Mutating a nanobody against a Legionella monooxygenase

The target is the antibiotic biosynthesis monooxygenase of Legionella busanensis.

Target sequence: MTLLHISLRDRRQSLILLTLSLTRGKRVNYPRLIFNESVREGNFMSKPYTVIVILEAKLGKESELESALKAVVEPSRLEKTCLEYRLHKSIENPAQFILFENWESREKHQEHFEKSYIIELGRKLESLLNKPYQAIFASELP

Starting nanobody, numbered sequentially along the chain: QVQLQESGGGLVQAGGSLRLSCAASGNEELLEEMGWYRQAPGKEREFVAAIVTGVFRFYADSVKGRFTISRDNAKNTVYLQMNSLKPEDTAVYYCASGFGTYWGQGTQVTVSS

The two are predicted to dock like this:
């Protein structure tokens, strides 16, 4: 049984260890001196796959881009493998928007592009942007 | 890491057509976005076209309606079909991937009037 620990407020459904039991399958290494076994194995040992997307609207398309991006936020957050999906508007450039995303893995992020609402977003982006958005892929550091 | 090899450049008359190819190899993650940039003598490198995940296609305004980007996933190759070429399309064309992180050596396109 994988147990969510108190600091998981930063991660939706992220399984970051901590033991609550000292039984045979226990979580804390000290009670039974088990070498090479970690209570942090399994899903919460996987680092989130971080995606930062920067989009810039064509002149006069700023509101339309905002609306198109807003429309995918809630559906994206409801995907089981989406850990975080946050849309931002640049303070200094009213045409610029930023998505901050965390996914369980790269493969799960790739599956996101198969969703009908993402395919539809892509069609809108072709007319709302004059150049491709930028994307930065990262692993979280401890 | 990523390796990109362009081909298909050459000399063509105005109004003609050319198809550029970019064969890619390396980390599949870094090849999800691929595209073309160009640089004319004495000018800054500029965006031409890109394809992202095979779903999103983007074009510079100067080439819309004339250029088409496509991808063959089985060959890991991206194509730029260039129609109705103009002398101002003369440039070295670079394949790029990873949102501008990796670049090929470039292929010369020369459009004569």
């Amino acid at each position: 049984m994988t147990l969510l620990h108190i600091s998981l407020r930063d991660r939706r459904q992220s399984l970051i260890l901590l033991t609550l039991s000292l039984t045979r399958g226990k979580r804390v290494n000290y009670p039974r001196l088990i070498f090479n076994e970690s209570v942090r194995e399994g899903n919460f040992m996987s680092k989130p796959y971080t995606v930062i997307v920067i989009l810039e609207a064509k002149l006069g398309k700023e509101s339309e881009l905002e609306s198109a991006l807003k429309a995918v936020v809630e559906p994206s957050r409801l995907e089981k493998t989406c850990l975080e999906y946050r849309l931002h508007k640049s303070i200094e450039n009213p045409a610029q928007f930023i998505l901050f995303e965390n996914w369980e893995s790269r493969e799960k992020h790739q599956e996101h592009f198969e969703k009908s609402y993402i395919i539809e977003l892509g069609r809108k982006l072709e007319s709302l942007l004059n150049k491709p958005y930028q994307a930065i892929f990262a692993s979280e550091l401890p | 890491q990523v390796q990109l090899q362009e081909s298909g450049g050459g000399l063509v008359q105005a109004g003609g057509s050319l198809r550029l190819s970019c064969a890619a190899s390396g980390n599949e993650e870094l090849l999800e976005e691929m595209g073309w940039y160009r640089q004319a003598p004495g000018k800054e490198r500029e965006f031409v076209a890109a394809i992202v995940t095979g779903v999103f296609r983007f074009y510079a305004d100067s080439v819309k309606g004339r250029f088409t980007i496509s991808r063959d996933n089985a060959k890991n190759t991206v194509y730029l079909q260039m129609n109705s070429l103009k002398p101002e399309d003369t440039a070295v064309y670079y394949c790029a991937s990873g949102f501008g992180t990796y670049w090929g050596q470039g292929t010369q396109v020369t459009v004569s009037s």

The structures and binding effects below are computed, so treat them as plausible estimates rather than measurements.

Q: The nanobody's E28, in CDR1, only grazes the target's R106. What does E28Q do?

A: Predicted binding is essentially unchanged, and the starting design remains the reference, the design each variant is built on and compared with. Glutamine brushes R106 just as lightly, so the lost charge was probably contributing little.

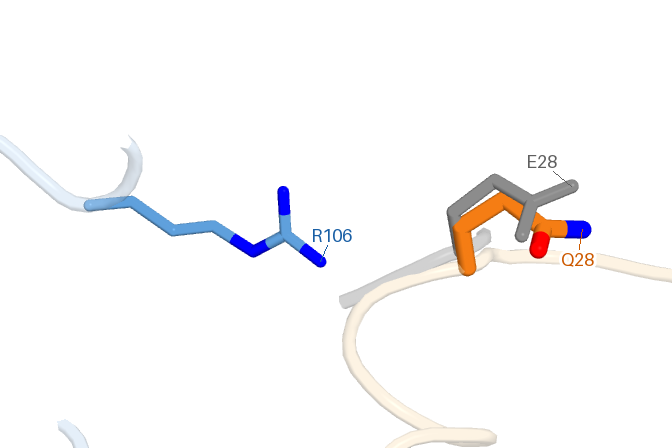
E28Q beside the target's R106, with the old side chain in gray, the new one in orange and target residues in blue. These views use one predicted model apiece and draw its polar contacts as dashes; the discussion ignores those that don't recur across predictions.

Q: In CDR2, F56 rests against the target's F113, G122 and Y133, while F58 covers its L125, L129, K131, P132 and Y133. What happens with F56T and F58W together?

A: The pair is computed to be highly unfavorable and is dropped. The nanobody no longer has a reliable placement on the target. Shrinking one side chain and enlarging its neighbor may spoil the fit to this largely hydrophobic surface, though the variant cannot separate the two effects.

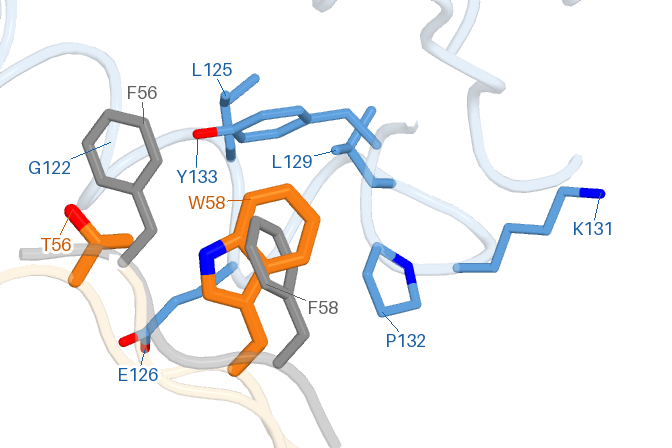
F56T and F58W, with target residues including G122, L125, L129, P132 and Y133.

Q: A50 in CDR2 touches the target's P132, and F99 in CDR3 lies along its Y133, Q134, A135 and F137. How do A50G and F99I fare?

A: The modelled interaction gets weaker, so the reference stands. Glycine makes no lasting contact, and isoleucine reaches only Q134. Both mutations remove nonpolar surface from the interface, and either could account for the loss.

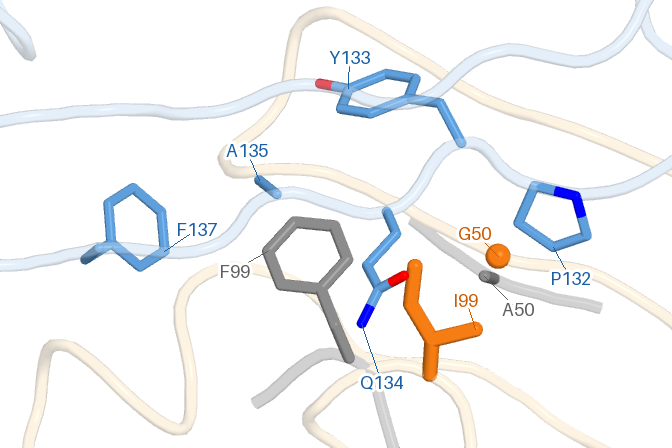
A50G and F99I, with the target's P132, Y133, Q134, A135 and F137.

Q: F56H changes the ring facing the target's F113, G122 and Y133, and F99W changes the one along its Y133 to F137 stretch. What is their combined effect?

A: Predicted binding is stronger, and this variant becomes the reference. H56 keeps the old packing and adds hydrogen bonds to Y133 and the backbone of I118. W99 still lies on Q134, A135 and F137, and now hydrogen bonds to the backbone of Y133. Elsewhere, the nanobody's E28 settles against R106 and its E29 and E32 against F137, while some packing on K131 and P132 is lost. Each new ring offers a polar nitrogen as well as a flat face, which plausibly explains their joint gain.

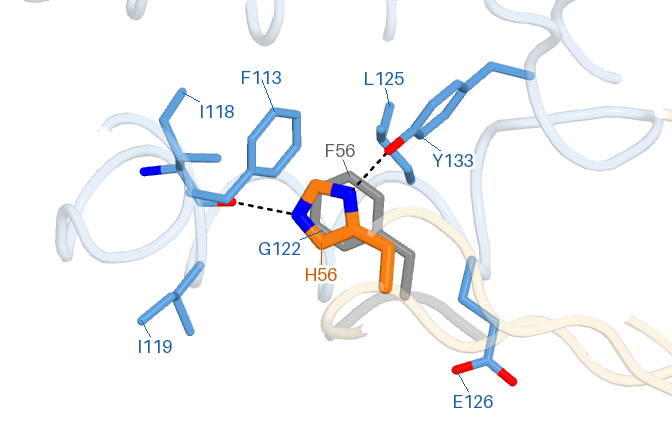
F56H, with target residues including F113, I118, G122 and Y133.

Q: H56 now both packs and hydrogen bonds between the target's F113, I118, G122 and Y133. What about H56K?

A: The modelled interaction gets much weaker, and histidine stays. The lysine variant has no dependable binding position. Lysine can donate hydrogen bonds, but a flexible, charged chain is probably a poor substitute for a compact ring among aromatic neighbors.

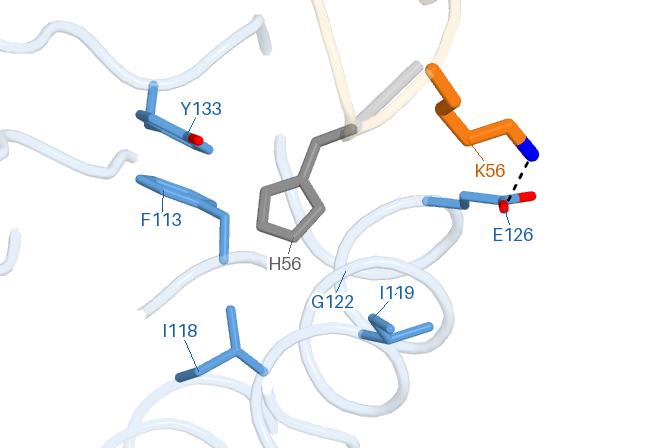
H56K, with target residues including F113, I118, G122 and Y133.

Q: In the reference, F58 sits against the target's L125, E126, L129, P132 and Y133. What does F58W do by itself?

A: It is computed to be very unfavorable and is discarded. Again, no convincing complex emerges. Tryptophan may simply be too bulky for the space between the target's helix and the loop that follows.

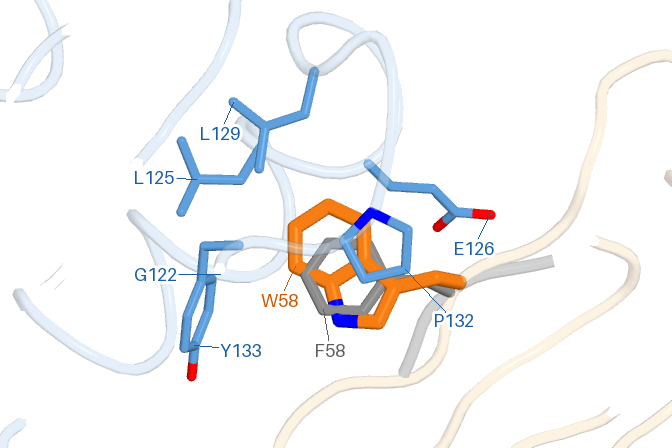
F58W, with target residues including L125, E126, L129, P132 and Y133.

Q: F58Y adds a hydroxyl to that same ring in the target's L125 to Y133 patch. How does it compare?

A: Predicted binding is far weaker, so phenylalanine is retained. Tyrosine touches E126, L129 and P132 but loses L125 and Y133. The nanobody's A50 and W99 gain some packing, while its E28 lets go of R106 and its E32 of F137. The hydroxyl probably keeps the ring from seating fully in a snug, greasy site.

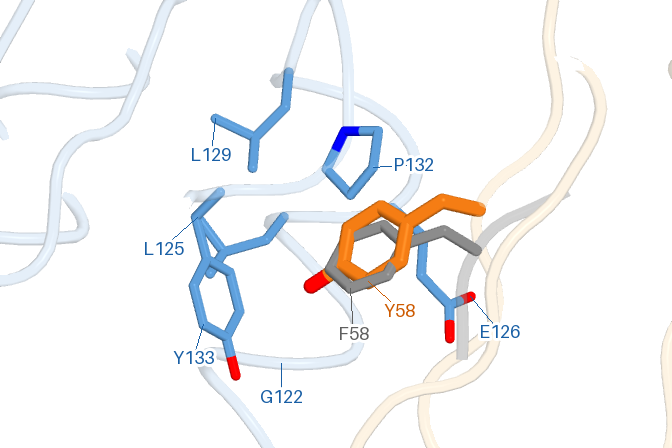
F58Y, with target residues including L125, E126, L129, P132 and Y133.

Q: H56L and F58M put aliphatic chains in place of the CDR2 rings that flank the target's Y133. What is the result?

A: The modelled interaction weakens sharply, and neither mutation is kept. L56 touches G122 and Y133 but loses F113 and the hydrogen bonds. M58 lies on L129, K131 and P132, away from L125 and Y133, and the nanobody's T53 also leaves F113. Hydrophobicity alone seems insufficient for this pair of positions.

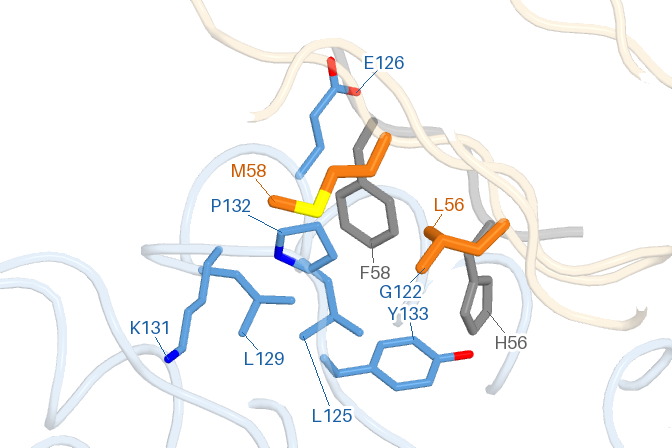
H56L and F58M, with target residues including G122, L125, L129, P132 and Y133.

Q: E29 in CDR1 forms a salt bridge with the target's R106 and packs against both R106 and F137. G100 in CDR3 has no persistent target contact. What do E29V and G100Q do?

A: Together they are computed to be favorable, and both enter the reference. V29 keeps the F137 contact but gives up the salt bridge, the nanobody's E28 loses its packing on R106, and Q100 makes no stable contact. These contacts do not explain the gain. Valine may suit the aromatic neighbor, or glutamine may steady CDR3, but neither is tested alone.

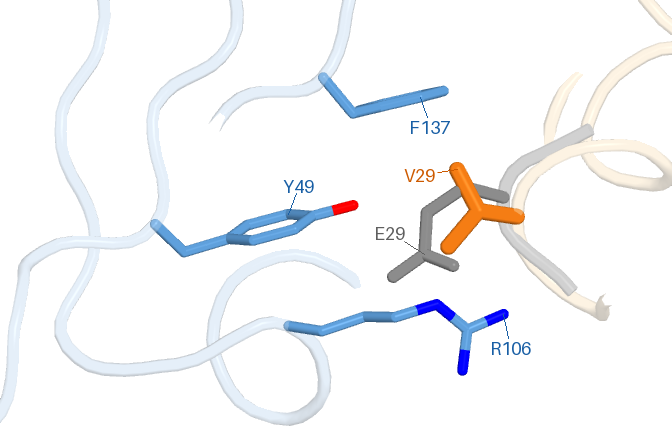
E29V, with the target's Y49, R106 and F137.

Q: E32 in CDR1 has a salt bridge to the target's R106 and leans on its F137, while R57 in CDR2 just skims its E126. How do E32L and R57S turn out?

A: Predicted binding falls steeply, leaving the reference as it is. The nanobody finds no trustworthy position. Losing the charge pair with R106 is a plausible cause, although R57S could also contribute.

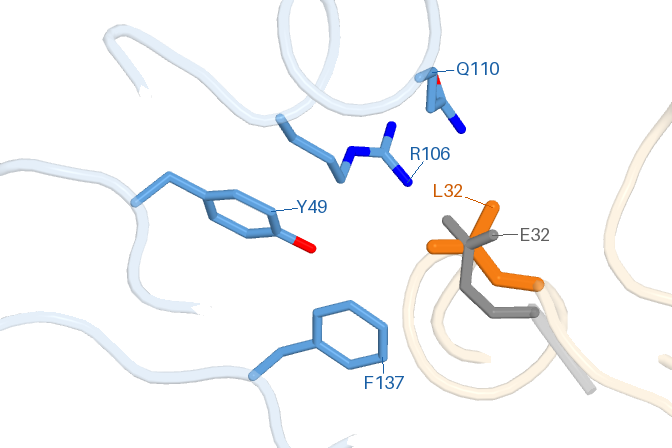
E32L, with the target's Y49, R106, Q110 and F137.

Q: Suppose E32L, at the R106 salt bridge, is paired with H56F, at the ring that hydrogen bonds to the target's I118 and Y133. What then?

A: The combination is computed to be strongly unfavorable and is set aside. The nanobody shifts on the target. L32 keeps only F137, and F56 packs against F113, I118, G122 and Y133 without hydrogen bonding. The nanobody's V29 gains R106, but its V55 loses F113 and its F58 loses E126. Removing polar anchors from both loops may be what lets it slide.

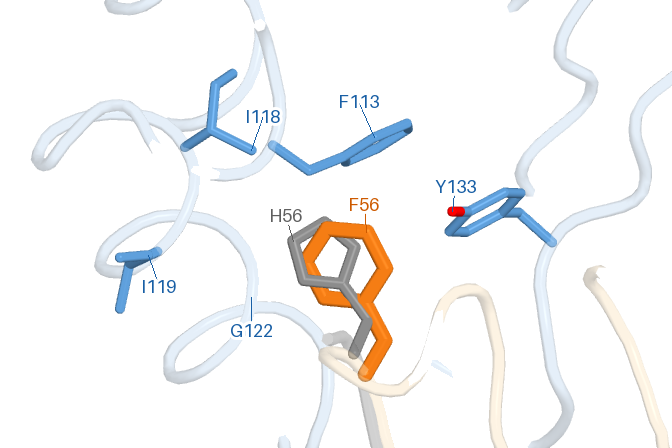
H56F, with the target's F113, I118, I119, G122 and Y133.

Q: What does H56F do alone, changing only the ring among the target's F113, I118, G122 and Y133?

A: The modelled interaction is much weaker, so H56 remains. Phenylalanine packs broadly, even reaching L125, and the nanobody's D61 gains a salt bridge to the target's K58. However, histidine's hydrogen bonds are gone, and the nanobody's E32, V55 and F58 each lose some packing. Those bonds appear to matter more than extra nonpolar contact. Since H56F is so costly by itself, the previous variant says little about E32L.

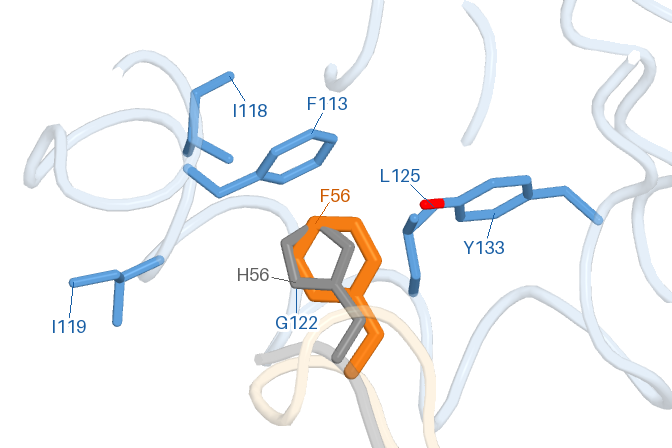
H56F, with target residues including F113, I118, G122, L125 and Y133.

Q: E28 forms a salt bridge with the target's R106 in the current reference. What comes of E28I?

A: Predicted binding stays about level, and the reference keeps E28. Isoleucine packs against R106 in place of the charge pair. Given the similar result with glutamine, this position seems to tolerate quite different chemistries.

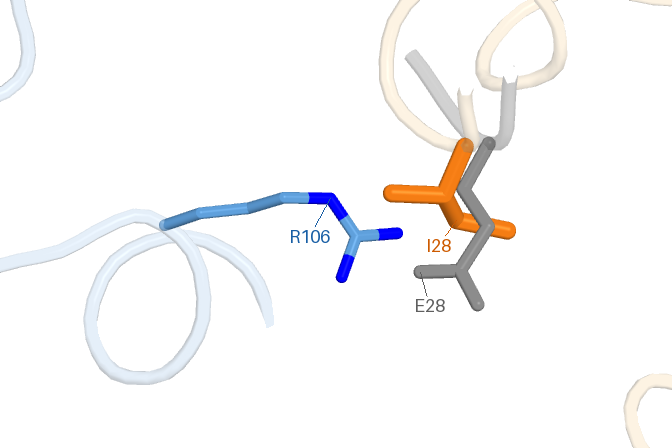
E28I beside the target's R106.

Q: T53 in CDR2 touches only the target's F113. What is the effect of T53H?

A: The modelled interaction gets stronger, and H53 joins the reference. Histidine keeps F113 and also reaches Y133 and F137. Its ring likely fills space that threonine left open, bridging aromatic residues from the target's helix, loop and strand.

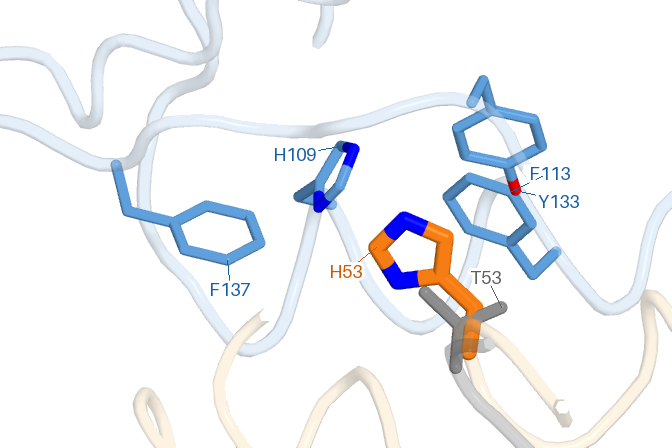
T53H, with the target's H109, F113, Y133 and F137.

Q: F58 occupies the target's L125 to Y133 patch, while W99 hydrogen bonds to the backbone of Y133 and covers Q134, A135 and F137. How do F58N and W99Y fare?

A: Predicted binding is far weaker, and both are rejected. No well-defined complex is predicted. Asparagine is small and polar for a hydrophobic site, and tyrosine lacks tryptophan's ring NH. Position 58 is already sensitive enough that W99Y cannot be judged from this pair.

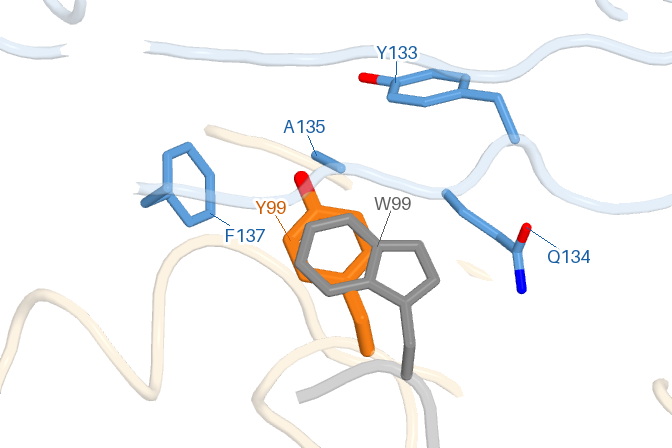
W99Y, with the target's Y133, Q134, A135 and F137.

Q: F58L alters the side chain in that same patch, and Y59G alters its CDR2 neighbor, which has only a glancing contact with the target's E126. What do they do together?

A: They are computed to be highly unfavorable, and the reference is unchanged. The nanobody's placement becomes uncertain. Leucine may underfill the site and glycine may loosen the backbone supporting it, but their shares are unknown.

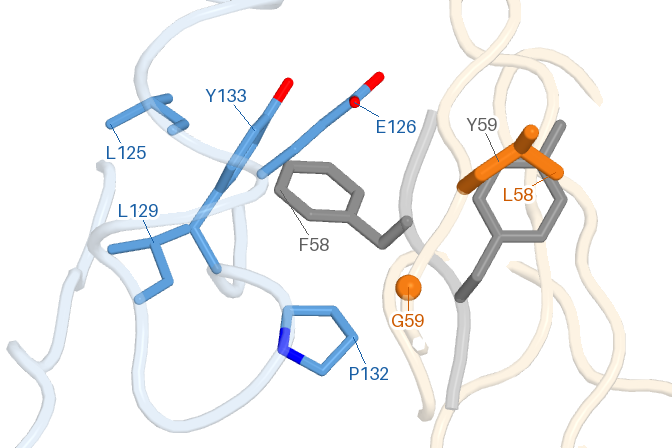
F58L and Y59G, with the target's L125, E126, L129, P132 and Y133.

The best design overall carries E29V, T53H, F56H, F99W and G100Q. Its modelled interface is confident, and its predicted binding is much stronger than that of the starting nanobody.

Final sequence: QVQLQESGGGLVQAGGSLRLSCAASGNEVLLEEMGWYRQAPGKEREFVAAIVHGVHRFYADSVKGRFTISRDNAKNTVYLQMNSLKPEDTAVYYCASGWQTYWGQGTQVTVSS

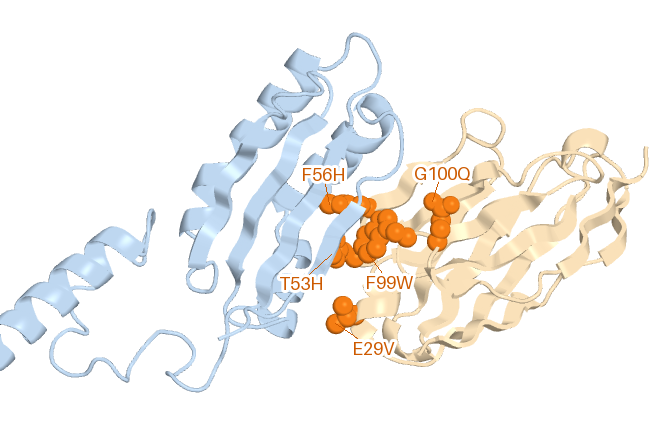
The final complex, with the target in pale blue, the nanobody in pale orange and the side chains that differ from the start as orange spheres.

For this target, the predictions favor a set of well-fitted rings around its Y133. At nanobody position 58 they favor phenylalanine, seated against L125, L129 and P132. At 56 they favor histidine, which packs while hydrogen bonding to I118 and Y133, and at 53 another histidine, spanning F113, Y133 and F137. Tryptophan at 99 covers the target's Q134 to F137 strand and bonds to the Y133 backbone, although its benefit is only seen together with H56.

In CDR1, the predictions support keeping the acidic E32 near the target's R106 and Q110, on evidence from paired mutations only. Valine at 29 is accommodated beside F137, and position 28 is permissive. The changes most clearly disfavored are a bulkier or hydroxylated ring at 58, and replacing the histidine at 56 with a charged chain or a ring that cannot hydrogen bond.